Our target was the HORMA domain of HORMA domain-containing protein 1 from Xenopus laevis. Its site offered a strand near the end of the domain, a long loop rich in glutamate, and nearby aromatic and charged side chains.

Target sequence: TQSLILVKRLLAVSVSCITYLRGLFPEYAYGTRYLDDICVKILREDKSCPGSTQLVKWMLGCYDALQKKYLRMVMLAIYTDPEDPQTVTECYQFKFKYTASGPVMDFVSNNSNSVSTCSDAKKTSILLIRKLYILMQNLGPLPNDVCLTMKLFYYDEVTPADYQPPGFKEGTCEGLMFEGEPMYLNVGEVATPFHVLKVKV

The starting minibinder, 89 residues long: GVRIKEIELKIFYEPDGRVDFILLKIDYRDEDGEEGKKYFQFDRQVEMAKKLAKAYKEGDVEEIIRLSYEYLKKILDRLRRRRRLRENQ

A model of the two together, with the target as the first chain:
């Protein structure tokens, strides 16, 4: 559907933009596209870059889960110690909901995130790219050698217990640890309410 | 032993009131007297998130402290084990 195509495109652009702006892959792993006057780098499979090939395969798994309406969240995490993937440096979350009109991706914007034509898809992509660009400008540089992982979270009430999308294996359901206050990108139209409790012991 | 000095629990919700995820910040002093901070994130489907959310809803501050200590201790023990393994190589 048009909504599914839009959401797939938004996710792909977001992941490509993050990996490009954070310097995770060489320039040749990206193709250049233009959305109006904005230059966008889109990650592609490249035989010389196994990391880009792996990420594209991960994206195919995301699309499978989206099509089946199982996907609740994609977590893209950057970590520095290959032996300790639970201690993350940066974490990016993309959340999904399924409406009568099809899937939607949750992002922070004053503009509508409605399902629309190709023109609306381009407008939505531009707003998303601008938000990511602003966010990335506030980050310090990454160490030279970092690891990237992707985790998928599902709506348990509708997802078969044995579901395993292409390119993914069953993960452990554990918490993540950050050495400093984590940065979160809530890519959606609605701010997430929260409660805070502080306890001095 | 490890001593917790302060806990900050942030529970994030969906618009329908369901828990989305939890952030847990723990300020502590380790066995050597050094200050430390750990930041944990638990998706709503993680068991720790369910336990923390339940304790928060019931106003059970002592349970929140207990859960936080238990988890922090587990993580610190895991990190100590991994460091020893690297040093023995």
């Amino acid at each position: 559907t048009q909504s599914l195509i839009l959401v797939k495109r938004l996710l792909a652009v977001s992941v490509s933009c993050i990996t490009y702006l954070r310097g995770l892959f060489p320039e040749y792993a990206y193709g250049t596209r233009y959305l109006d006057d904005i230059c966008v780098k889109i990650l592609r499979e490249d035989k010389s870059c196994p990391g880009s090939t792996q990420l594209v395969k991960w994206m195919l798994g995301c699309y499978d889960a989206l099509q089946k309406k199982y996907l609740r969240m994609v977590m893209l995490a950057i970590y520095t110690d290959p032996e300790d993937p639970q201690t993350v440096t940066e974490c990016y979350q993309f959340k999904f909901k399924y409406t009568a009109s099809g899937p939607v991706m949750d992002f922070v914007s004053n503009n509508s995130n409605s399902v629309s034509t190709c023109s609306d898809a381009k407008k939505t992509s531009i707003l998303l790219i601008r938000k990511l660009y602003i966010l990335m400008q506030n980050l310090g540089p990454l160490p030279n050698d970092v690891c990237l992982t992707m985790k998928l979270f599902y709506y348990d009430e509708v997802t078969p217990a044995d579901y395993q999308p292409p390119g993914f294996k069953e993960g452990t359901c554990e918490g993540l640890m950050f050495e400093g206050e984590p940065m979160y990108l809530n890519v959606g139209e609605v701010a997430t309410p929260f409660h805070v409790l502080k306890v001095k012991v | 032993g490890v001593r917790i000095k302060e806990i900050e629990l942030k529970i994030f919700y969906e618009p329908d009131g369901r828990v989305d995820f939890i952030l847990l910040k723990i300020d502590y002093r380790d066995e050597d007297g050094e200050e430390g901070k750990k930041y944990f994130q638990f998706d709503r489907q993680v068991e720790m998130a369910k336990k923390l959310a339940k304790a928060y809803k019931e106003g059970d501050v002592e349970e929140i402290i207990r859960l936080s200590y238990e988890y922090l201790k587990k993580i610190l023990d895991r990190l100590r084990r991994r460091r020893r393994l690297r040093e023995n190589q």

The binder's first strand paired with target residues P193 to V201, and its third with target L176 and F178. Every structure and change in binding here was computed, and none was measured.

The first trial was I7→F + I11→P + Q41→M. Taken alone, this variant was predicted to bind less tightly than the start. On the binder's first strand, P11 traded a backbone hydrogen bond to target H195 for one to F194. Proline has no amide hydrogen, so it may have disturbed the pairing. Binder F7 added packing on target V199 and V201, while M41 exchanged a hydrogen bond to target Y184 for contact with L185.

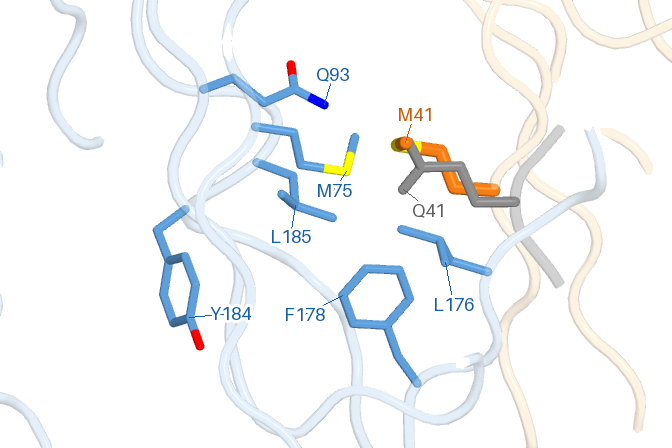
Q41→M, with the old side chain gray, the new one orange, and target residues including L176, Y184 and L185 blue. Here and below, any dashes link polar atoms that lie close in one sampled model; the description keeps to bonds found in a majority of the models.

Next came I7→F + D20→I + Q45→E, which performed on par with the start in the predictions and was not kept. Binder I20 lost the salt bridge to target K95, and E45 replaced hydrogen bonds with a negative charge beside target D156. Added packing by F7 may have offset those costs.

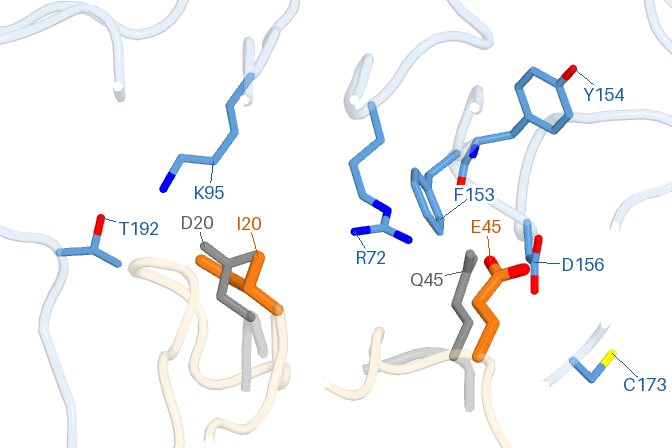
Q45→E and D20→I near target R72, K95 and D156.

Once F21→Y + R82→Y was made, the modelled interaction was undermined. Yet Y21, on the binder's second strand, gained a hydrogen bond to target E189, and Y82, on its second helix, gained one to the backbone of target E83. The contacts did not explain this result.

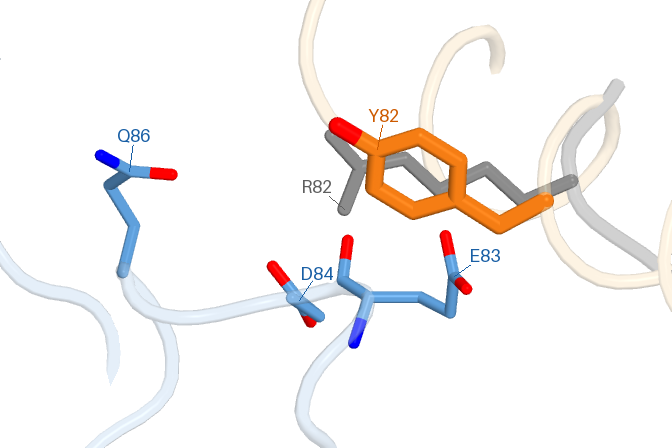
R82→Y beside target E83, D84 and Q86.

The I7→Y + I11→L + D43→Y variant was expected to bind less tightly than the start. Binder positions 7 and 11 kept their backbone pairing. On the third strand, Y43 reached target M73, M75 and Q93 but gave up the salt bridge to target R72, suggesting that bulk was a poor exchange for charge there.

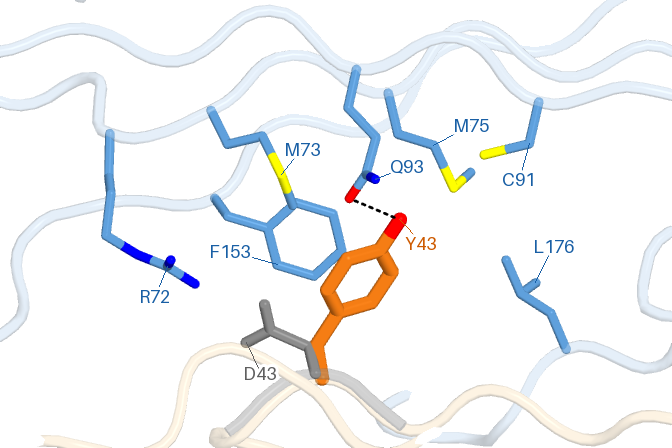
D43→Y among target R72, M73, Q93 and F153.

Against the target, I4→W + E8→D + K10→M was predicted to perform worse than the start. Along the binder's first strand, D8 still paired with target K198 and M10 still touched target V196. W4 spread from target V201 onto V199 and K200, while binder V61 and I65 lost their hold on that stretch. Perhaps the large ring crowded them out.

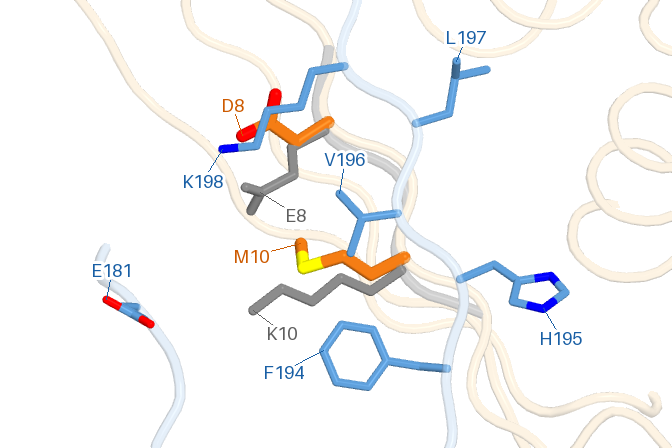
E8→D and K10→M opposite target V196 and K198.

With Y13→Q + L23→V + Q41→W in place, the computed interaction was about the same, and the start remained the best design so far. Binder W41 lay against target M73, M75, F153 and Y184, and V23 also reached Y184. But Q13 lost the backbone bond to target P193, so gains and losses may have cancelled.

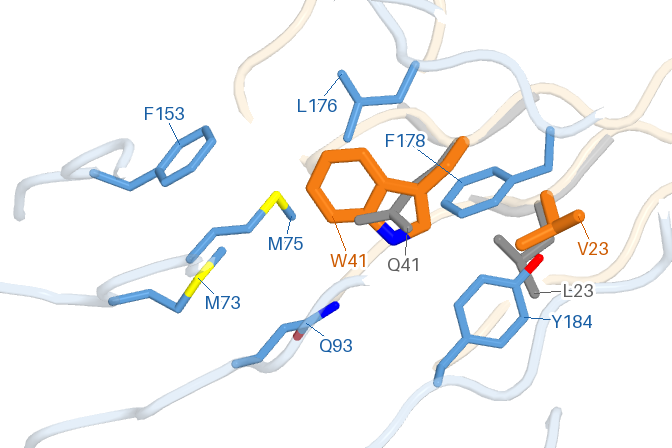
Q41→W and L23→V near target M73, M75, F153 and Y184.

Then came I4→L + Y39→W + I75→T, predicted to bind more tightly than the start and carried forward. On the binder's third strand, W39 kept the backbone bond to target F178 and, like tyrosine, covered the loop from E179 to P182. Its broader ring may have suited that surface. However, binder T75 also settled onto target M177, which isoleucine had only grazed, so the credit could not be assigned. L4 stayed on target V201.

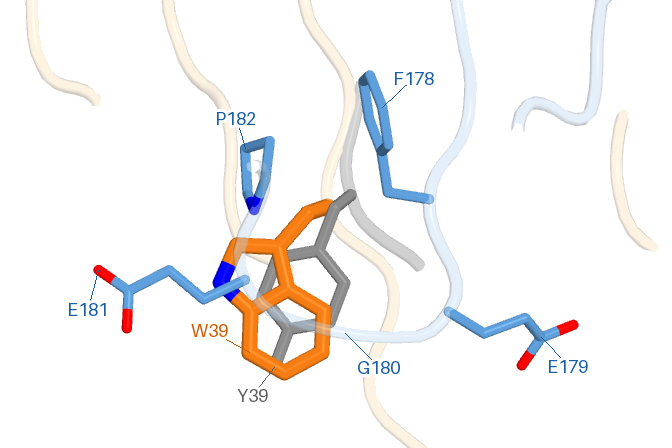
Y39→W along target F178 to P182.

In the model, I7→F + Q45→S + V46→A performed on par with this new best and was set aside. Binder F7 packed against target L197 and V199 in place of V201. In the binder's loop, the shorter S45 lost hydrogen bonds to target R72, Y154 and D156, and A46 kept target C173 but lost E174.

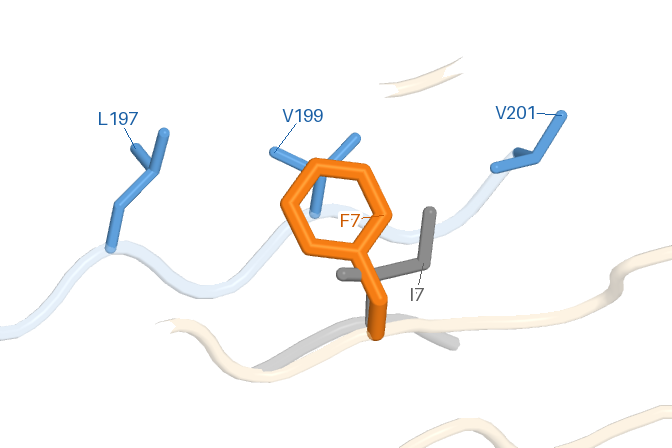
I7→F beside target L197, V199 and V201.

Once I7→F + V46→A + R82→L was made, the predicted interaction was slightly strengthened, and all three substitutions were kept. Binder F7 added target V199 to its packing, and A46 again touched only target C173. L82 stayed against target E83 and D84 without arginine's salt bridge to D81. The previous trial shared two of these substitutions, so retaining Q45, introducing L82, or both probably made the difference.

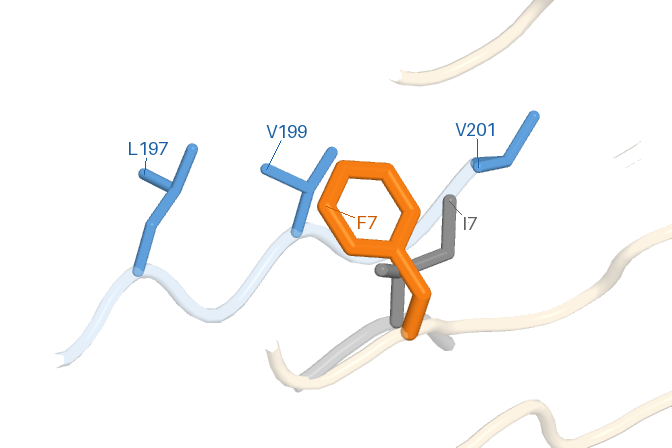
I7→F with target L197, V199 and V201.

The F21→H + Q41→M variant was expected to bind slightly more tightly again, and became the best design so far. Binder H21 added a hydrogen bond to target Y184, just as position 41 gave up its own and packed against target F178. Histidine may have taken over the polar job, freeing methionine for a greasy neighbour. M41 had also appeared in the unfavourable first trial, so it was no guarantee of a gain.

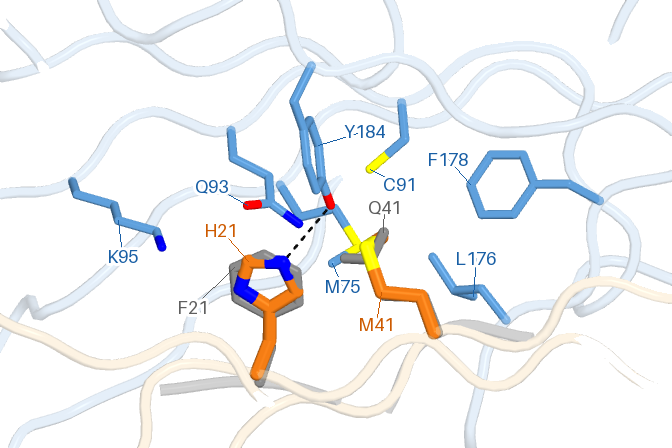
Q41→M and F21→H around target L176, F178 and Y184.

Against the target, E6→M + I11→L + R78→T was computed to perform worse than that design. Binder M6 added contact with target K198, and L11 kept its backbone bond. On the second helix, though, T78 lost arginine's salt bridge to target D84 and its contact with Q86, a plausible cost of shortening the side chain. Leucine also favours strands less than isoleucine does.

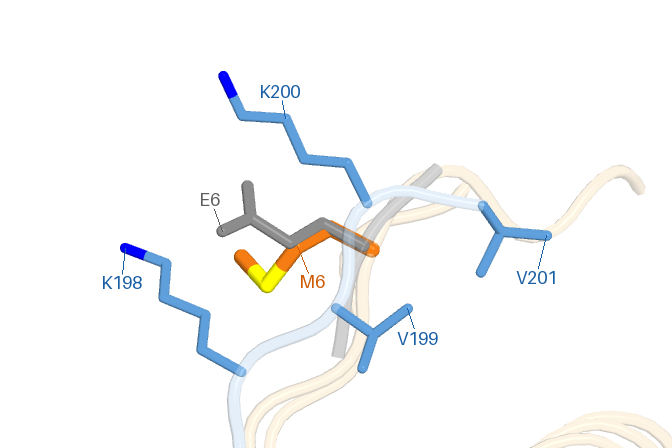
E6→M beside target K198 and K200.

When F7→I + W39→Y + M41→Q restored three starting residues, the modelled interaction was weakened. Binder I7 packed on target V201 rather than L197 and V199, Q41 left target F178, and H21 lost target Y184. Y39 touched the same residues as tryptophan. This supported the three replaced residues as a group, without singling one out.

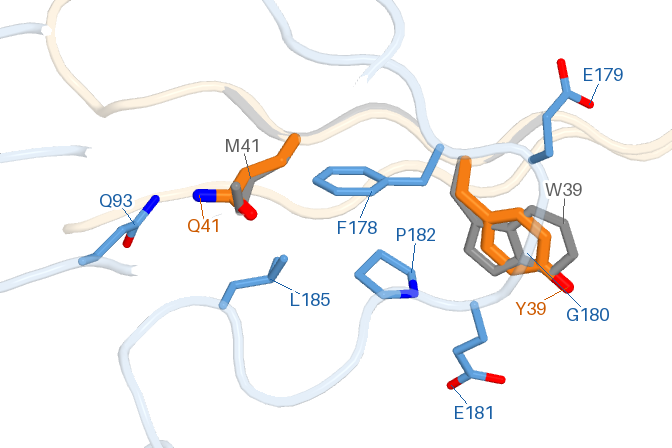
W39→Y and M41→Q near target F178 to P182 and L185.

Taken as a whole, K10→R + W39→Y + Q45→S was predicted to bind less tightly than the best design so far. Binder R10 left target V196 and formed a salt bridge with E181, to which Y39 also hydrogen-bonded. S45 again shed glutamine's hydrogen bonds. Since an earlier variant with serine had held level, that loss may not have been the whole explanation.

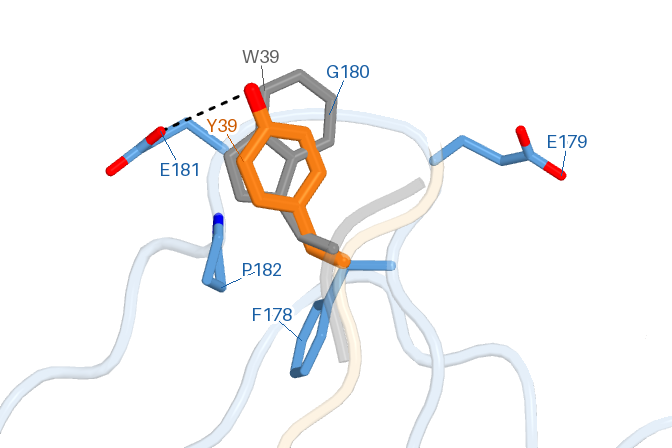
W39→Y beside target F178, E181 and P182.

The K38→R + W39→N + L79→E variant performed far worse than the best design so far in the predictions. Binder N39 kept the backbone pairing and bonded to target G180, but the ring's packing across the loop was gone. R38 lost the salt bridge to target E179, and E79 scarcely reached target M177, where leucine had rested. Stripping hydrophobic cover from this loop was a likely cause.

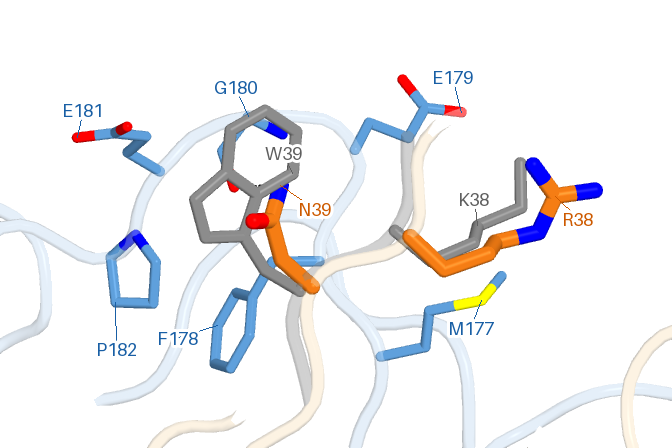
W39→N and K38→R along target M177 to P182.

The overall best therefore carried I4→L + I7→F + F21→H + Y39→W + Q41→M + V46→A + I75→T + R82→L. It was predicted to bind far better than the start, with moderate confidence in its modelled interface.

Its sequence: GVRLKEFELKIFYEPDGRVDHILLKIDYRDEDGEEGKKWFMFDRQAEMAKKLAKAYKEGDVEEIIRLSYEYLKKTLDRLRRLRRLRENQ

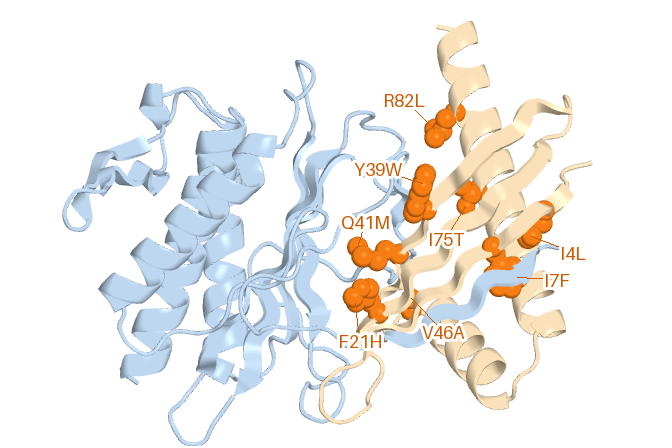
The final complex, with the target pale blue, the binder pale orange, and side chains that differ from the start as orange spheres.

So what did this target want? The predictions favoured backbone pairing through the binder's first and third strands, backed by hydrophobic side chains: F7 on target L197 and V199, W39 across the F178 to P182 loop, M41 on target F178, and L79 on target M177. Around those, they favoured polar partners: binder H21 for target Y184, K38 for target E179, D43 and Q45 around target R72, and R78 for target D84.

Because substitutions always came in groups, each preference remained an inference. With that caution, the predictions argued against replacing binder I11, particularly with a proline that could not keep its backbone bond, against giving up the charges at 43 and 78, and most strongly against putting small polar or acidic side chains where W39 and L79 covered the target's loop.